# Reshaping a minibinder against a bacterial monooxygenase

A phenylalanine sits at the end of the last strand of our target, a bacterial antibiotic biosynthesis monooxygenase. A 90-residue minibinder lays a short strand alongside it and rests two helices on the neighboring sheet. All the structures and binding outcomes here come from computation, not from experiments.

The target: MVFVIIRMKAIPGKRKELLQTFSSLIGSIRTDKGCNRCDVCQSTEDENKILLLEEWDSQENLNLHLKSGRFRVIRGATNLLQEPFKMMFLKAFHPAGLEEN

The starting binder: NKEKKISELSMRVIELMIALGSEDETVEVPESLARAFMNFAYFLEDPKGDRDEFIKILEEFLKQVEKEDDEGLKEIEEALKEIIKLLKSN

The predicted pose of the binder on its target:
Amino acid sequence: MVFVIIRMKAIPGKRKELLQTFSSLIGSIRTDKGCNRCDVCQSTEDENKILLLEEWDSQENLNLHLKSGRFRVIRGATNLLQEPFKMMFLKAFHPAGLEEN
Amino acid sequence: NKEKKISELSMRVIELMIALGSEDETVEVPESLARAFMNFAYFLEDPKGDRDEFIKILEEFLKQVEKEDDEGLKEIEEALKEIIKLLKSN
Repeated sequence: MVFVIIRMKAIPGKRKELLQTFSSLIGSIRTDKGCNRCDVCQSTEDENKILLLEEWDSQENLNLHLKSGRFRVIRGATNLLQEPFKMMFLKAFHPAGLEEN
Repeated sequence: NKEKKISELSMRVIELMIALGSEDETVEVPESLARAFMNFAYFLEDPKGDRDEFIKILEEFLKQVEKEDDEGLKEIEEALKEIIKLLKSN
């Protein structure tokens, strides 16, 4: 199981455009092989802080997502951000042999 | 006020967790810690539970953080304790 946390700081005035971009993408991402969850949330304290939360069943399926055209659109959204987005990959470890192909 | 402080500390926990991994670096953790963090993050995104539910999520996350006994998690540990304290102060 691999989790992806992407933190973004939208340029003021570009928040709606950024959210619309993700609104159109997350439905498609959720249908990708191995995607267990894909959600966008806003900070209640700062509307311009946006988190993308993803849950993938394997590193292999995550890697396919990272190479996808949809992920290129996510990377291209940098023009709407005050600073480059920050991305964390969180890999949960388990006893070997249960979740591998 | 308490609600604003809780929100600020909750977002600080998210930022501290992200800071554990450099960009493009995978952080490997026990599944119990990963799940506890993600449950906390999901609750912040869509809070369907009440204060008691949030306290349960926070206490499980704190338990997993303390179990690691990791210096890099100390700021996260302290923030979680403060959030719980604020929630229980009524």

Each mutant is built from, and compared with, the best binder so far, called the working design. Mutations always belong to the binder.

## P30N

What happens when asparagine replaces P30, which ends the binder's strand against target F93? The mutation is predicted to diminish binding. N30 keeps F93 and reaches target P95, but binder A34 loses target L90. Proline's rigidity may help set the turn into the second helix.

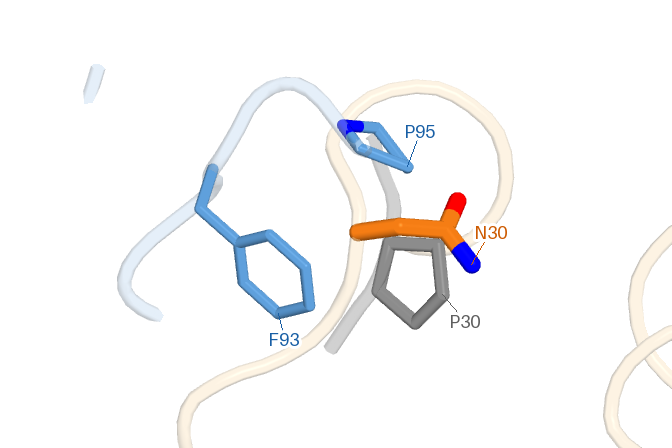
P30N beside target F93 and P95, with the old side chain in gray, the new one in orange and target residues in blue. Here and below, any dashes link polar atoms that lie close in one sampled model; the description keeps to bonds found in a majority of the models.

## E8R, S22T, E31R and A41S

How do these scattered mutations fare together? E31 touches target A92 and hydrogen-bonds to H94, while E8, S22 and A41 only graze target E45, M87 and L53, respectively.

The set is predicted to diminish binding. R31 keeps the old partners and adds a backbone hydrogen bond with target F93, S41 settles against L53, R8 still grazes E45, and T22 has no steady partner. These contacts don't explain the loss or single out a mutation.

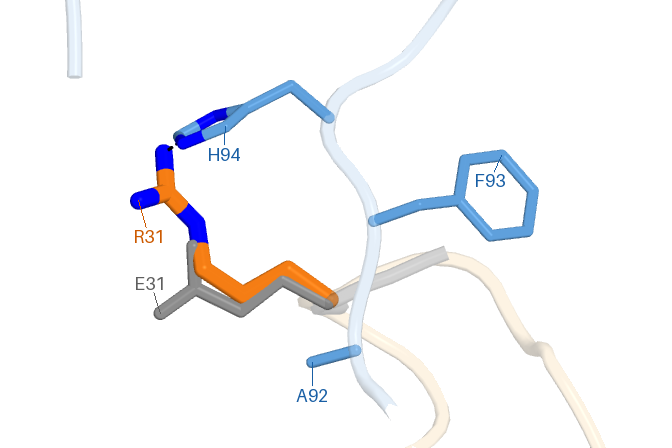
E31R with target A92, F93 and H94.

## E28M

Does methionine suit strand position 28, where glutamate lies against target K91? Predicted binding diminishes. M28 touches both K91 and F93, while binder R35 loses target F3. A negative charge may suit the nearby lysine better, even without a salt bridge.

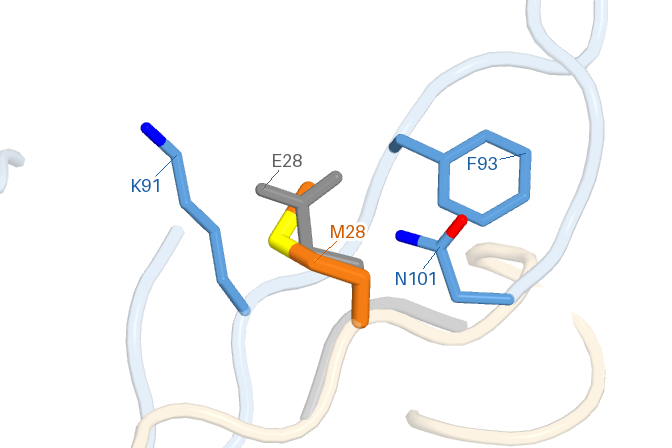
E28M with target K91, F93 and N101.

## M38S

Can serine stand in for M38, which reaches from the second helix to target F3 and I5? The swap is predicted to diminish binding. S38 hydrogen-bonds to target E55 but gives up both hydrophobic partners. Neighboring contacts shift too, with binder A34 losing target F3 and L90. The new bond probably cannot repay the lost nonpolar cover.

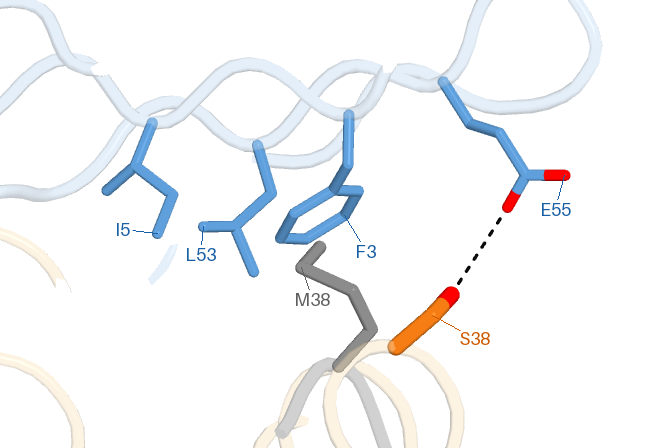
M38S with target F3, I5, L53 and E55.

## V29D

What does aspartate do in place of V29, which touches target L90 and forms backbone hydrogen bonds with K91 and F93? It is predicted to diminish binding sharply, and the binder can no longer be placed reliably. Burying a charge against leucine is likely costly, and aspartate is also a poor strand former.

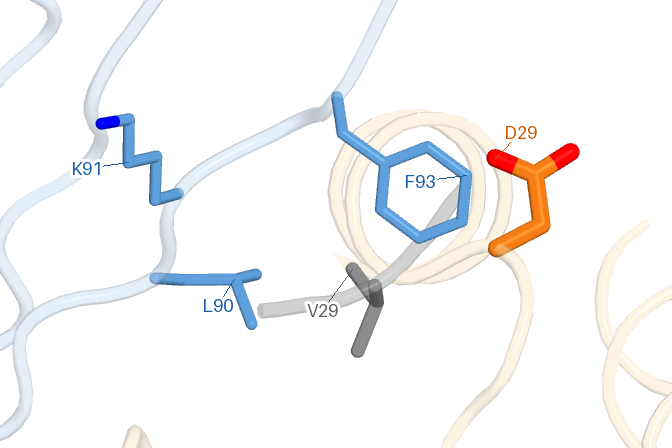
V29D, overlaid on the earlier design's pose, with target L90, K91 and F93.

## T26V

Does the hydroxyl matter on T26, a loop residue touching target F89 and K91? Predicted binding is essentially unchanged with valine. V26 keeps both contacts, suggesting that the shared branched shape is enough. The working design retains threonine.

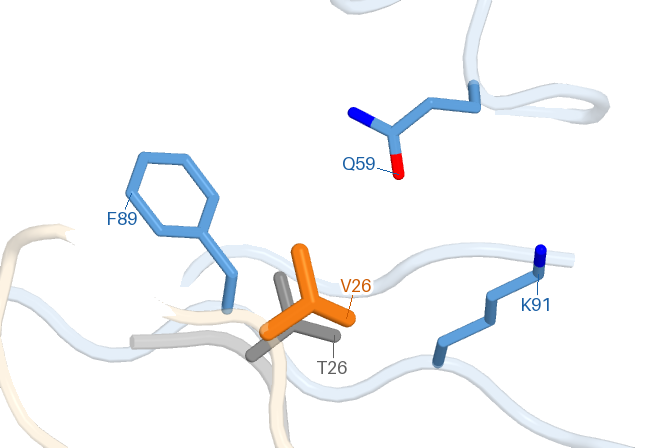
T26V with target Q59, F89 and K91.

## E15D

What comes of shortening E15, which forms salt bridges from the first helix to target R7 and K49? The mutation is predicted to boost binding, and it enters the working design. D15 gives up K49 but nestles against R7 and keeps that bridge. The shorter side chain may hold its charge in place with less flexibility to lose.

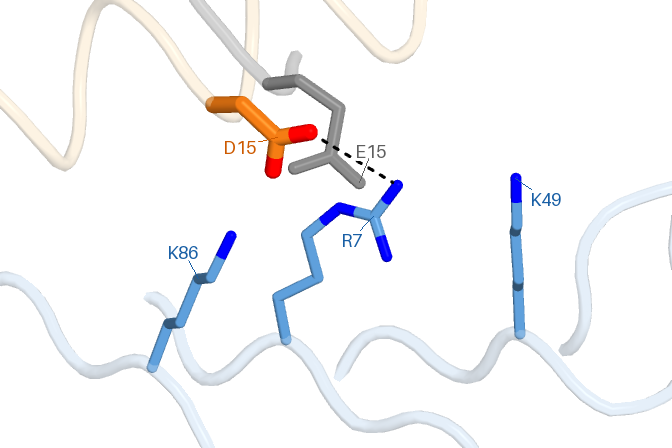
E15D with target R7, K49 and K86.

## E45M

Binder E45 touches target C41 and the similarly charged D39, so what does a neutral methionine do there? Predicted binding holds about level, and the mutation is not kept. M45 contacts target C41, L51 and L53, while binder A41 loses L53. Relief from repulsion may be offset by that rearrangement.

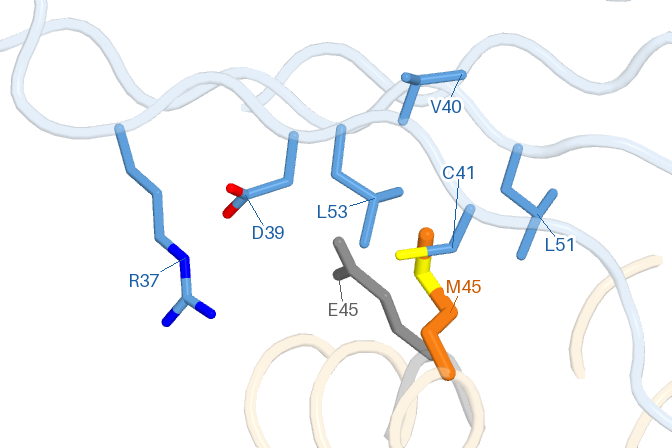
E45M with target R37, D39, V40, C41, L51 and L53.

## E8R, D15F, E25D and T26N

What if the first helix and the following loop change together? E8 sits near the like charge of target E45, D15 bridges to R7, E25 brushes F89, and T26 touches F89 and K91.

This mutant is predicted to diminish binding greatly, leaving no trustworthy arrangement to inspect. Phenylalanine cannot form the bridge to R7, which makes D15F a plausible suspect, though the others may contribute.

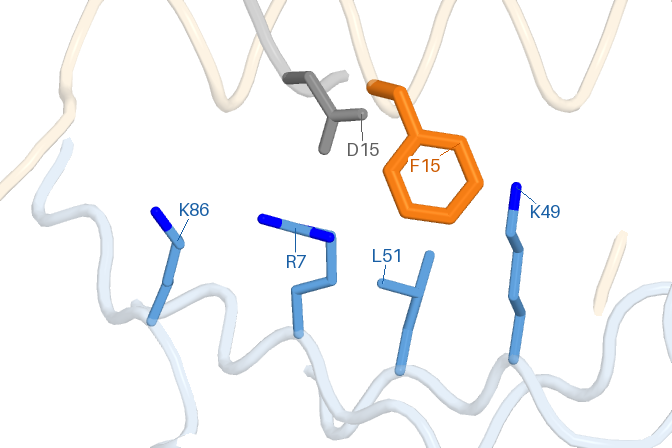
D15F with target R7, K49, L51 and K86.

## K4N, E25V, V29I and E45R

How does a charge reversal fare alongside other swaps? Binder E45 lies against target D39 and C41, and V29 touches L90 within the paired strands. K4 and E25 skim target E45 and F89, respectively.

Predicted binding stays about the same, so the working design stands. R45 forms a salt bridge with target D39 but approaches the positive R37, and those effects may cancel. I29 preserves valine's contacts, while N4 and V25 remain peripheral.

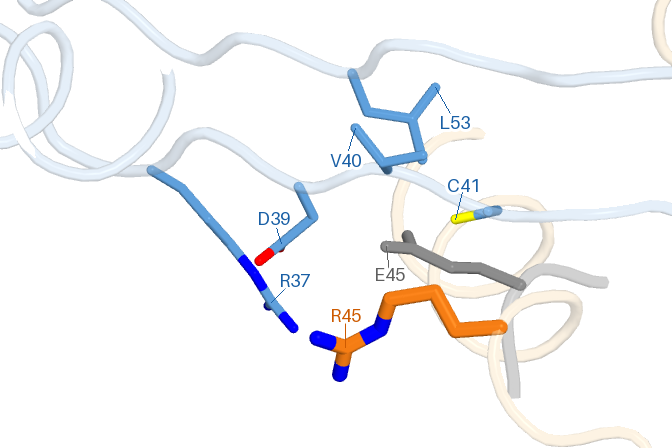
E45R with target R37, D39, V40, C41 and L53.

## P30F

Would an aromatic ring serve where P30 meets target F93? Phenylalanine is predicted to diminish binding, although it touches target F93, P95 and L98. Polar and aromatic replacements have both reached further and fared worse, which suggests that proline's backbone shape is what counts.

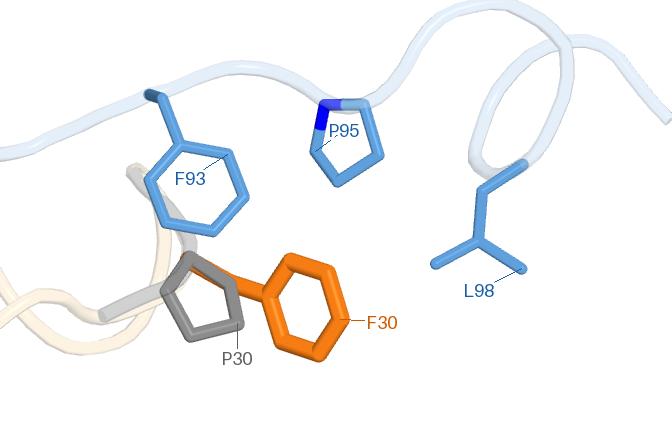
P30F with target F93, P95 and L98.

## T26K, V29I, R35Y and E45L

What follows from changing the strand region and the second helix together? T26 touches target F89 and K91, V29 meets L90, R35 rests on F3 and bridges to E55, and binder E45 adjoins D39 and C41.

Predicted binding diminishes steeply, with no dependable model of the complex. Tyrosine cannot keep the bridge to target E55, and K26 could repel target K91. Either might matter, but neither is isolated.

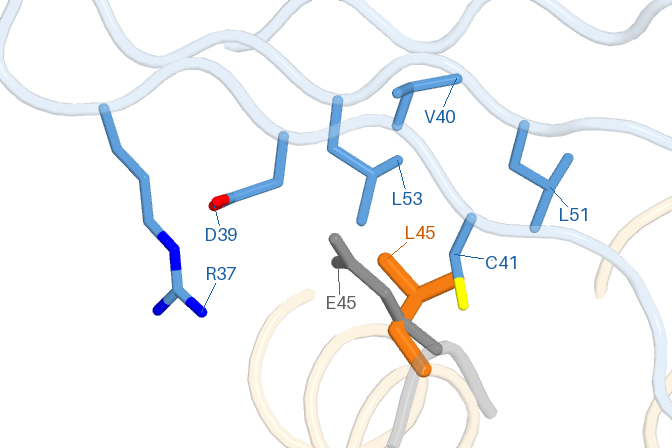
E45L with target R37, D39, V40, C41, L51 and L53.

## E8L

What does leucine do in place of E8, which sits near the negative charge of target E45? It makes no appreciable difference to predicted binding and is not carried forward. L8 has no lasting target contact, so the original repulsion was probably mild.

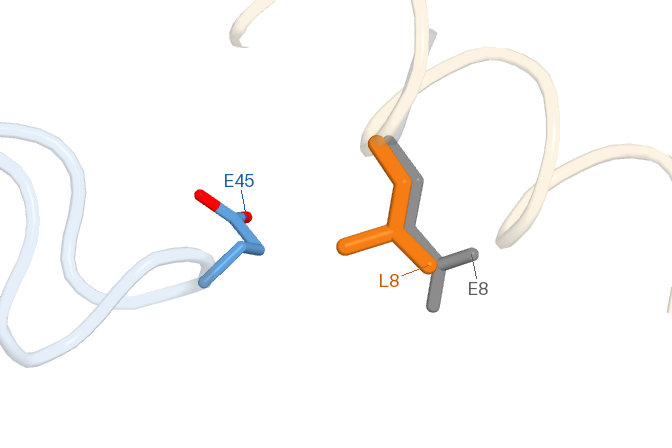
E8L with target E45.

## K4R, M17K, V29I and R35Y

How do these substitutions across both helices and the strand play out? K4 grazes target E45, M17 touches M88, V29 meets L90, and R35 contacts F3 and bridges to E55.

They are predicted to diminish binding severely, and the binder's placement becomes uncertain. V29I was tolerated in another combination, whereas both mutants carrying R35Y fare badly. That casts suspicion on tyrosine, although M17K also puts a charge at a hydrophobic contact.

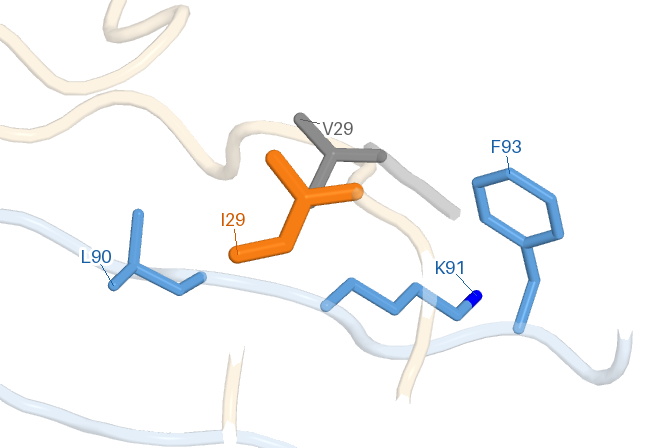
V29I with target L90, K91 and F93.

## M17I

Can isoleucine take over from M17 against target M88? The mutation is predicted to diminish binding. I17 still reaches M88, but binder A34 loses target L90. A branched side chain may fit this helix less comfortably than flexible methionine, though the contacts leave the cause unclear.

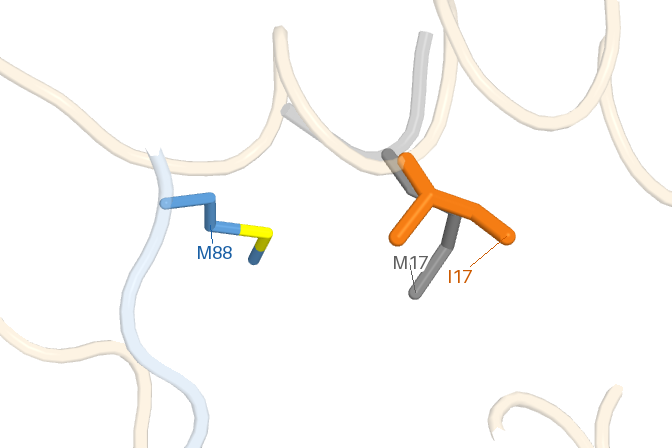
M17I with target M88.

## P47W

What does tryptophan do at P47, a loop position with no steady target contact? It is predicted to boost binding substantially and joins the working design.

W47 itself only brushes target T44. Elsewhere, binder E45 no longer crowds target D39, and binder E25 gains contacts with M87 and F89, including a backbone hydrogen bond to F89, while T26 loses F89. The benefit may be indirect, with a reshaped loop letting the binder settle differently.

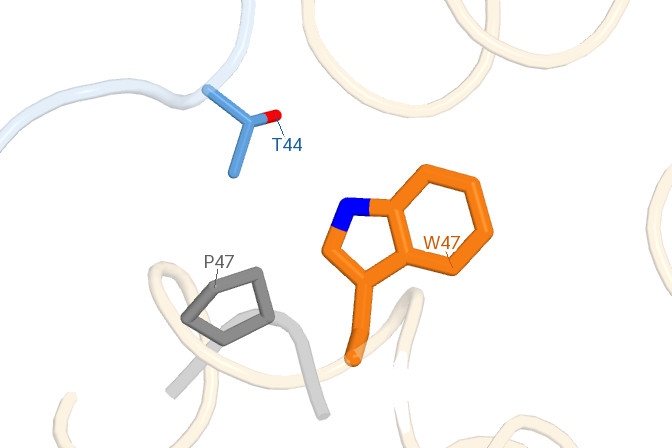
P47W with target T44.

## S7A, D24G, E45S and K48L

What happens when these polar side chains are trimmed or made nonpolar? Binder S7 hydrogen-bonds to target T44 and touches target E45, and D24 skims F89. Binder E45 touches target C41, and K48 forms a salt bridge with target E45.

Together the mutations are predicted to boost binding, and all are kept. S45 hydrogen-bonds to the backbone of target Q42, L48 rests on T44, A7 stays against target E45, and G24 still skims F89. Binder E25 loses its recent contacts as T26 regains F89. A closer fit around target Q42 through E45 may explain the gain, but no single mutation can take credit.

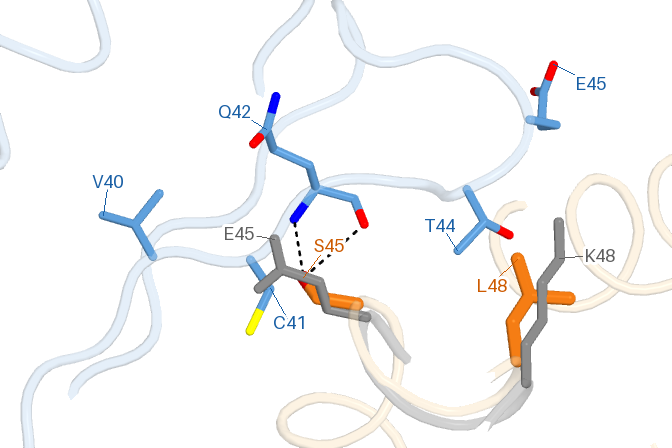
E45S and K48L with target V40, C41, Q42, T44 and E45.

## What this target wants

The best design carries S7A, E15D, D24G, E45S, P47W and K48L. Its modelled interface is confident, and its predicted binding is far better than at the start.

The final binder: NKEKKIAELSMRVIDLMIALGSEGETVEVPESLARAFMNFAYFLSDWLGDRDEFIKILEEFLKQVEKEDDEGLKEIEEALKEIIKLLKSN

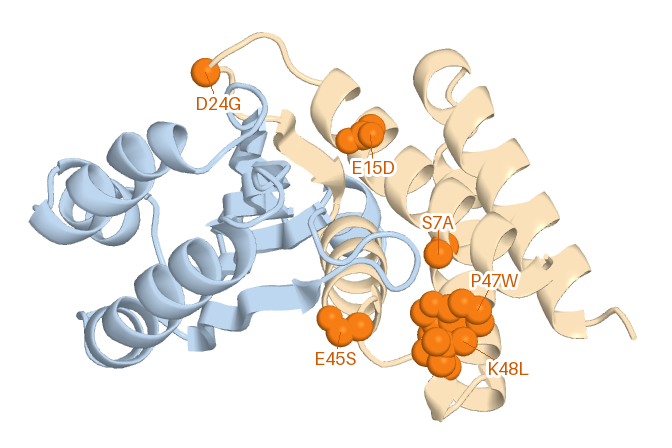
The final complex, with the target in pale blue, the binder in pale orange and side chains that differ from the start as orange spheres.

The predictions favor a binder strand that pairs, through V27 and V29, with the backbone of target F89, K91 and F93. Position 29 suits a branched hydrophobic side chain against target L90, followed by proline at 30, with glutamate preferred over methionine at 28.

On the helices, they favor M38 over target F3 and I5, M17 against target M88, and a short acid at 15 facing target R7. R35, which bridges to target E55, looks worth keeping, although it was never changed alone. Near target T44, they favor tryptophan at 47, which hydrogen-bonds to T44 in the final model, with S45 and L48 supported only as part of a group.

Binder positions 8, 26 and 45 tolerate some variation. The predictions argue against putting a charge at 29, shrinking M38 to serine, or trading P30 for a side chain that simply touches more of the target.